# Side-chain replacements in a minibinder against a bacterial cytoplasmic protein

The target was a bacterial cytoplasmic protein, or possibly one domain of it. Its binding site spanned helices and loops and mixed charged residues with nonpolar ones. The binder was a helical protein of 94 residues. All complexes described here were modeled, and the binding outcomes were predicted from those models rather than measured.

Target sequence: MNKIAFFAFKEEPMCFIHVLLNALDAAEKGLEVKVVLEGASTKLIPELFSEKSVLYNLFQKCLEKNLIAGVCKACAQKMGTLEVAKEKGLEILEDMYGHAGMANFIKKGYTIITL

Starting binder sequence: GLREKVKDYRNWTRWLRNRVRQMRAKPGLSRRQKRVLRRAKRILRRVKRILRILKRIVKKGGLSPGIQAIIRAILEIIFAILEAVRKALRRADN

The two are predicted to dock like this:
């Protein structure tokens, strides 16, 4: 009951910022937290590494705390961001028919929250 | 560019070192897990040192195309090492 995996699907930065804020808050409050970039959110990957982005500092904090479990391979391929994800050192997840699956997190005791 | 890649790989190295620290703090590590984590720590320390040297060289500027090509080749090797460490840590964390 102390583990949360946030699966982020939406491409809008204002939606995604709340994924990062909730992940950091939950981790600060003692929960074991992971974030997975899924679906359209994989479009944001280059922006997340841009110092000019409103998302940059929060994403760096998540990386420093090892909260980013990875990004969906098939989704990042479709959005054209897979090579950036690899070059920046993000884990590439493909356990569900080339996509990032929820089941392995559930088996490890994570509560899944989709945003 | 070379400066951006050096910065990126220094950040990635730091994140991996943080991950090693977190994993070593967990109770119940097997002998194999302890060995993987010790080896990863040693490798990442050496990668950190190399990247610090490359940062100084790239910051100074004025590099010939030949020197730039050598630095790119070194960075490709570092990328492969960091990716191998990442994969080893993922397997050890299972």

The binder's first helix lay against target F49, E51, residues 63 to 66 and residues 87 to 89, while its third helix met target K86, E87 and E91. Each design was compared with the parent sequence, meaning the best one found up to that point. All replacements were in the binder.

## Target E87 and positions outside the interface

The first design changed Y to R at position 9, where the first-helix tyrosine had packed against target E87 and hydrogen-bonded to it. This was predicted to boost binding, and the design became the parent sequence. R9 formed a salt bridge with E87, as did binder K5, although binder D8 now lay near that same negative charge. Binder W15 added a backbone hydrogen bond with target N66. A positive side chain probably suited the glutamate better than a neutral ring.

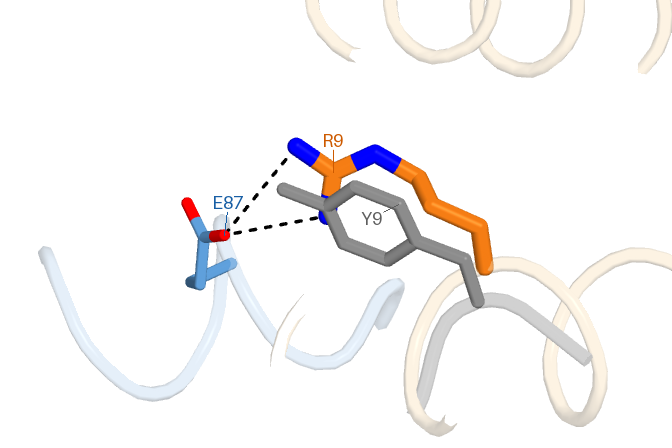
Y to R at position 9 beside target E87, with the old side chain in gray, the new one in orange and the target in blue. In every panel, a dashed line is a polar contact in that particular model; the text follows the consensus of the predictions, so the two can differ.

Next came E to K at position 76, a third-helix residue with no stable target contact. The replacement was predicted to be harmless, with no real gain, and was not kept. The lysine also made no lasting contact, which may explain why reversing the charge mattered so little.

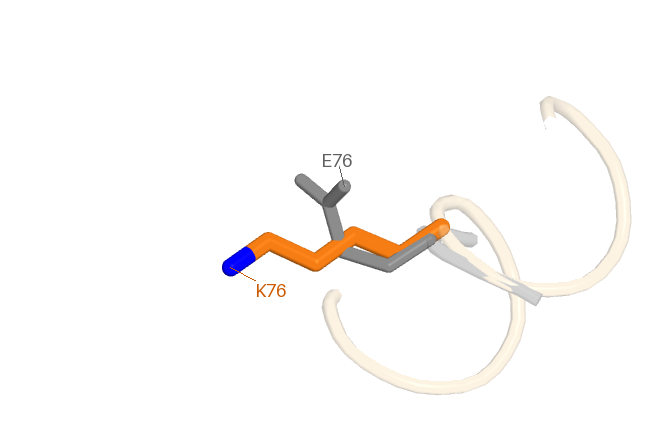
E to K at position 76, with no target residue near enough to be drawn.

One design combined V to T at position 58 in the second helix with I to V at position 71 and E to D at position 83 in the third. None of the original residues had a persistent target contact. The set was predicted to be helpful, and it joined R9 in the parent sequence. The new residues also stayed off the target, while binder W15 packed against target F49 and lost its backbone bond with N66. These contacts did not clearly explain the gain, and no single replacement could be credited.

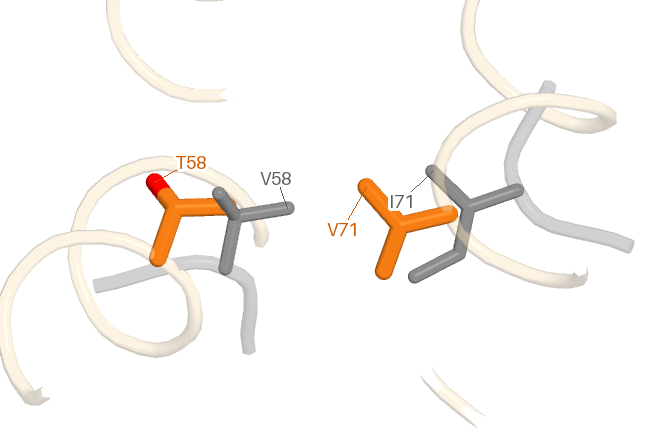
V to T at position 58 and I to V at position 71, with no target residue within drawing range.

P to G at position 65 altered another third-helix residue without a regular partner on the target. Predicted binding was essentially unchanged, so proline stayed. Glycine allows more backbone freedom, but it made no stable contact either.

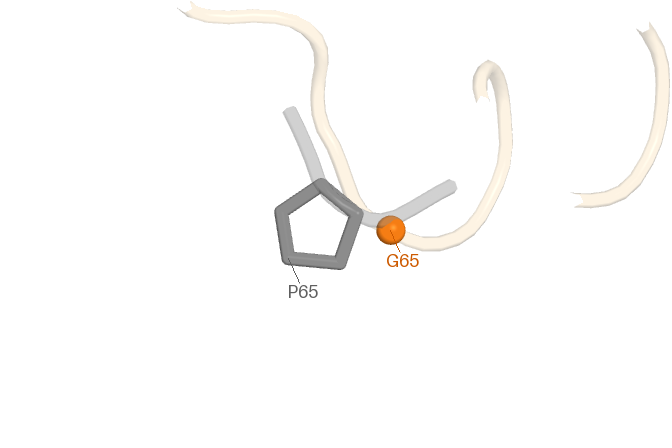
P to G at position 65, with no target residue close enough to show.

## Target E91 and the flanking contacts

R to Q at position 86 replaced a third-helix arginine that packed against target E91 and formed a salt bridge with it. This was predicted to diminish binding sharply, and the parent sequence was retained. Glutamine preserved the packing but not the salt bridge, and binder F79 lost contact with target E87. A long polar side chain was apparently insufficient without the positive charge.

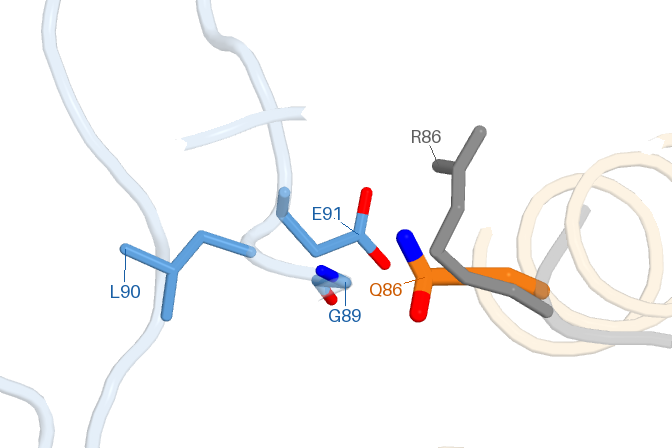
R to Q at position 86, with target G89, L90 and E91.

Another design made W to T at position 12, R to H at position 14 and R to N at position 86. W12 had rested on target G89, while R14 and R86 had paired with target E64 and E91, respectively. The combination was predicted to be very harmful and was discarded. Modeling gave no reliable placement of the binder. Losing a broad ring and both arginine charges was a plausible cause, although the effects could not be separated.

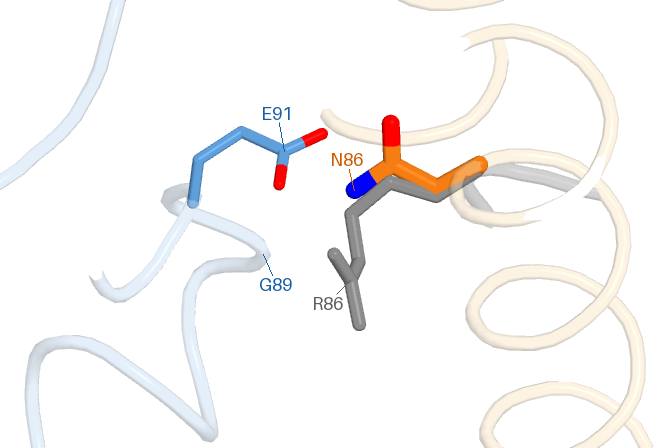
R to N at position 86, overlaid on the parent pose near target G89 and E91.

E to L at position 4 and K to I at position 5 were tested with R to Y at position 86. The original residues had formed salt bridges with target K88, E87 and E91, in that order. A large drop in binding was predicted, and the design was set aside. Its position on the target was uncertain. None of the new side chains was charged, so the lost pairings may together have been responsible.

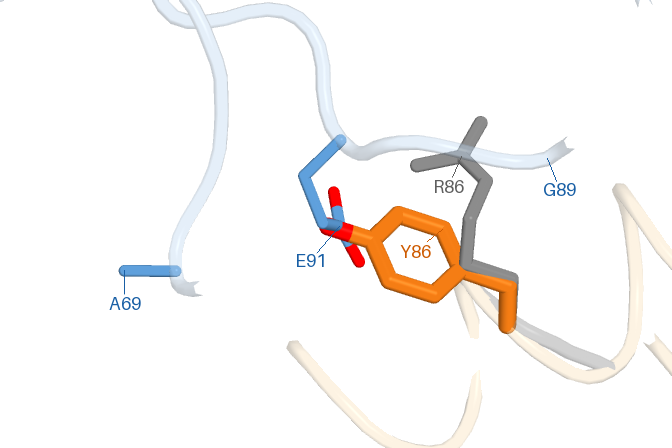
R to Y at position 86, superimposed on the parent pose with target A69, G89 and E91.

R to M at position 90 changed another third-helix arginine paired with target E91. Alone, this replacement was predicted to diminish binding severely, so arginine remained. No dependable binding arrangement emerged. Methionine is long and flexible but neutral, which suggested that charge mattered here as well.

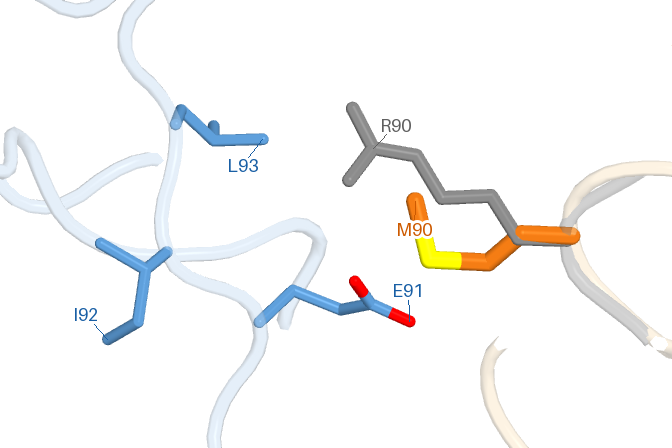
R to M at position 90, placed on the parent pose beside target E91, I92 and L93.

## Target residues 63 to 66 and the acidic surface

In the first helix, R to E at position 14 accompanied R to Q at position 19 and Q to H at position 22. R14 had paired with target E64. R19 had packed against target N66 and paired with E91, and Q22 had hydrogen-bonded to N66 and the K65 backbone. The design was predicted to be strongly harmful and was dropped. Binder E14 had no stable contact, Q19 kept only the packing, and H22 merely grazed N66. Binder R86 gained a bond to the target L90 backbone, but W15 left target E64 and N94 lost its bond to target K108. The combined loss of salt bridges and hydrogen bonds probably outweighed that gain.

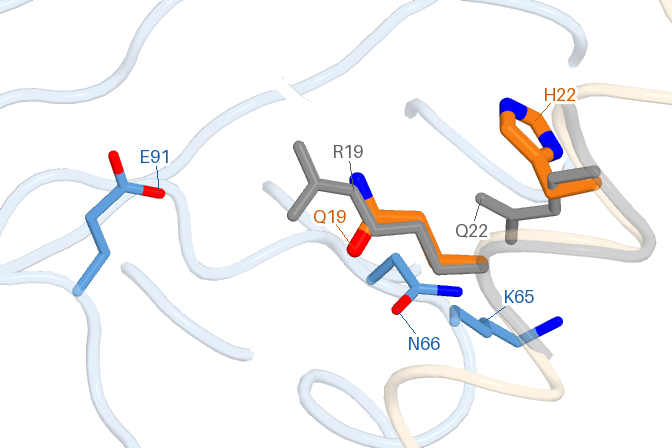
R to Q at position 19 and Q to H at position 22, with target K65, N66 and E91.

The next design carried D to Y at position 8, R to G at position 90 and N to Q at position 94. D8 had packed and paired with target K88 while lying near E87. R90 had paired with target E91, and the terminal N94 had hydrogen-bonded to target K108. Binding was predicted to diminish greatly, and the parent sequence stood. The complex could not be modeled with confidence. Losing R90 might have sufficed, given the methionine result, so the other replacements could not be judged.

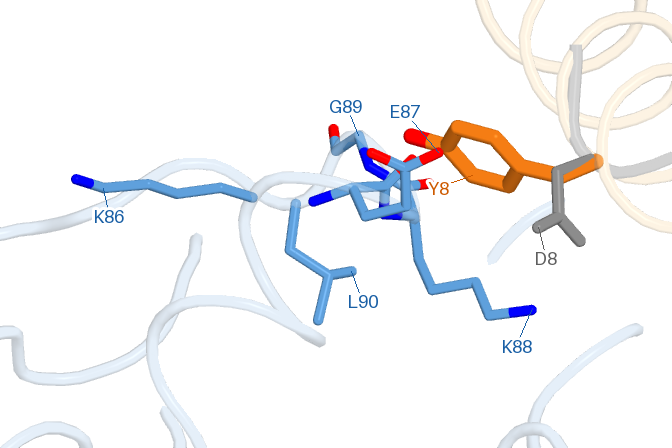
D to Y at position 8, overlaid on the parent pose along target residues K86 to L90.

Q to Y at position 22 exchanged the amide bonded to target N66 and the K65 backbone for an aromatic ring. The prediction was that this would be harmful, and it was not adopted. Y22 packed against K65 but made neither hydrogen bond. Binder R14 gained a bond to target Q60, W15 traded target F49 for G89, and N18 gained packing on E64 while losing its backbone bond there. The salt bridge from binder E4 to target K88 also disappeared. The added packing seemingly did not make up for the lost polar contacts.

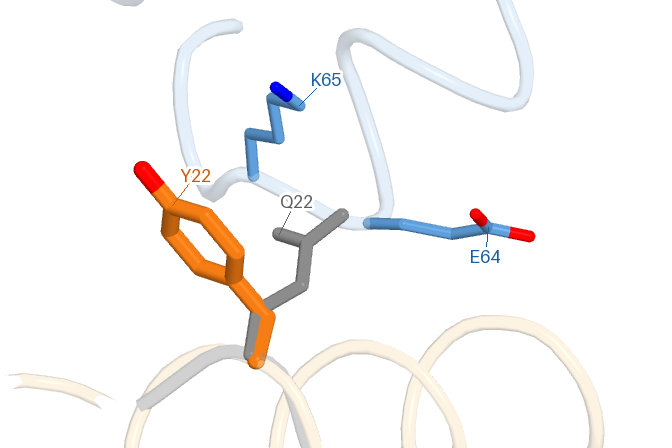
Q to Y at position 22 near target E64 and K65, with the old binder laid onto the new pose.

W to L at position 15 was combined with R to E at position 19 and Q to N at position 22. W15 had covered target F49, L63 and E64, R19 had contacted N66 and E91, and Q22 had bonded to K65 and N66. These replacements were predicted to diminish binding and were not retained. Binder L15 no longer reached F49, while E19 and N22 kept only their N66 contacts. Binder R86 exchanged its E91 salt bridge for bonds to the target G89 and L90 backbone. Binder F79 lost target E87, and N94 lost target K108. Shorter side chains and a negative charge near E91 may each have contributed.

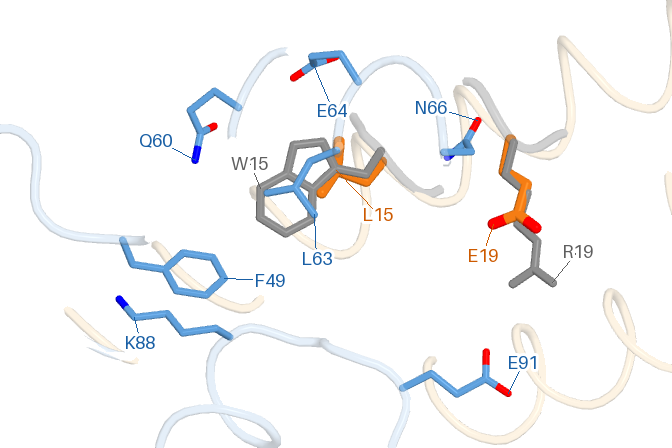
W to L at position 15 and R to E at position 19, with target residues including F49, L63, E64, N66 and E91.

## Target K86, E87 and E91

R to H at position 14, F to L at position 79 and R to L at position 90 were introduced together. The arginines had paired with target E64 and E91, and F79 had packed against target K86 and E87. This design was predicted to be highly harmful and was not carried forward. The model left the binder's placement unresolved. Loss of the R90 charge was again a possible cause, though it was not isolated here.

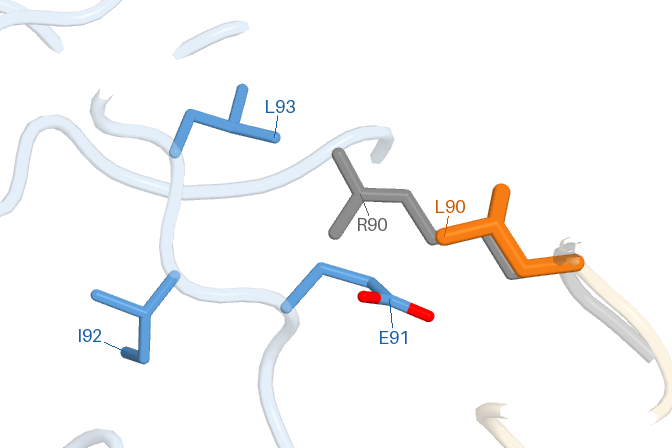
R to L at position 90, superimposed on the parent pose with target E91, I92 and L93.

F to L at position 79 was then tested alone, removing the ring that lay against target K86 and E87. It was predicted to diminish binding substantially, so phenylalanine was kept. Leucine held no lasting contact. It was probably too small to cover the nonpolar portions of those target residues.

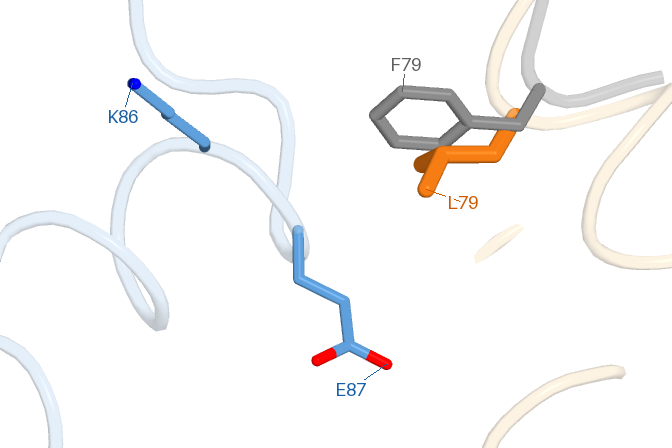
F to L at position 79, with target K86 and E87.

R to K at position 19 was combined with F to L at position 79 and R to Q at position 86. Both arginines had paired with target E91, R19 had also touched N66, and F79 had rested on K86 and E87. A much weaker interaction was predicted, leaving the parent sequence in place. The binder shifted, moving its D8 away from target E87. K19 kept only the N66 packing, L79 scarcely reached its partners, and Q86 only brushed target G89, L90 and E91. The latter two replacements had each been predicted to be very harmful alone, so the lysine's effect remained unclear.

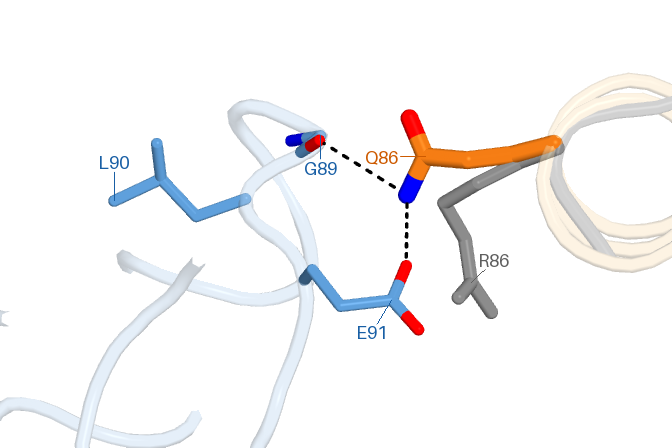
R to Q at position 86, shown against target G89, L90 and E91.

## The start of the first helix

K to Y at position 7 replaced a lysine that formed a salt bridge with target E51. It was predicted to be harmless but offered no advantage, and lysine stayed. Y7 hydrogen-bonded to target E51 and Y56, while binder K5 lost its pairing with target E87. The new bonds may have offset the lost salt bridges.

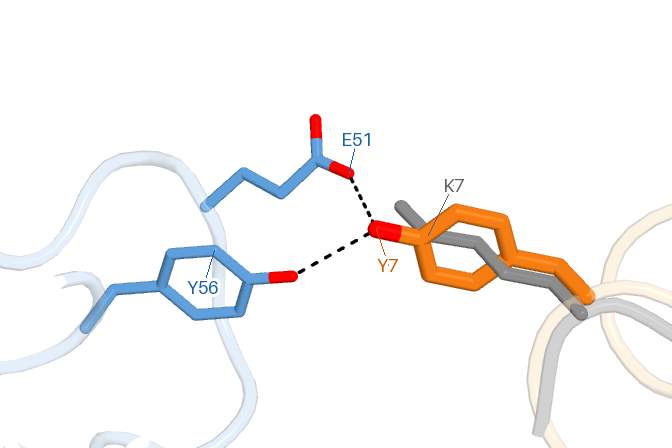
K to Y at position 7, with target E51 and Y56.

R to E at position 9 reversed the charge of a residue paired with target E87. The replacement was predicted to be very harmful and was rejected. No trustworthy bound arrangement was found. Repulsion from E87 was the likely reason, consistent with the predicted preference for arginine over tyrosine, and for either over glutamate.

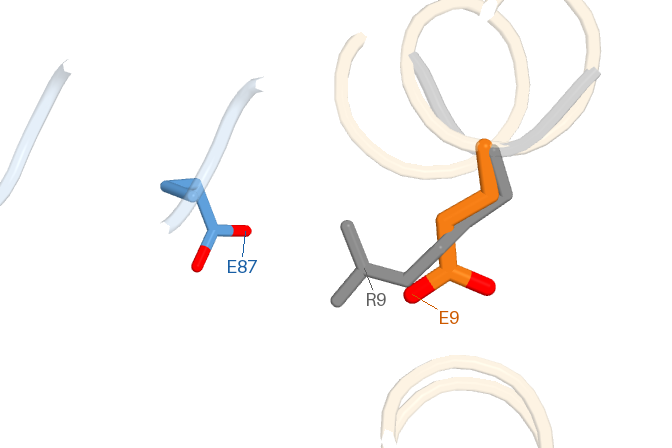
R to E at position 9, placed on the parent pose beside target E87.

## The resulting interface

The best design carried Y to R at position 9, V to T at position 58, I to V at position 71 and E to D at position 83. It was predicted to bind far better than the starting binder, and its interface was modeled with confidence.

Final binder sequence: GLREKVKDRRNWTRWLRNRVRQMRAKPGLSRRQKRVLRRAKRILRRVKRILRILKRITKKGGLSPGIQAIVRAILEIIFAILDAVRKALRRADN

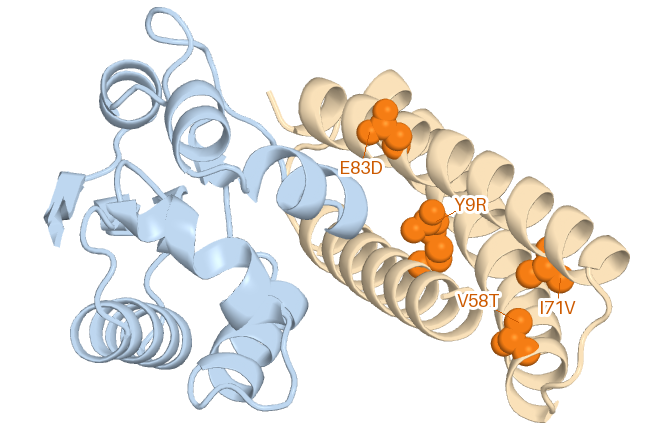
The final complex, with the target in pale blue, the binder in pale orange and the side chains that differ from the start as orange spheres.

The predictions favored positive side chains facing the target's glutamates, most clearly binder R9 at E87 and binder R86 and R90 at E91. They also favored a large aromatic residue at binder position 79, against target K86 and E87, and a hydrogen-bonding glutamine at position 22, beside target K65 and N66. Binder W12 and W15 supplied packing, R14 and R19 paired with target E64 and E91, and E4 and D8 paired with target K88, but these were changed only in combinations, so their individual importance was uncertain. Binder position 7 accepted either lysine or tyrosine. The replacements to avoid, according to the predictions, were an acid at position 9, a neutral residue at 86 or 90, leucine at 79 and tyrosine at 22.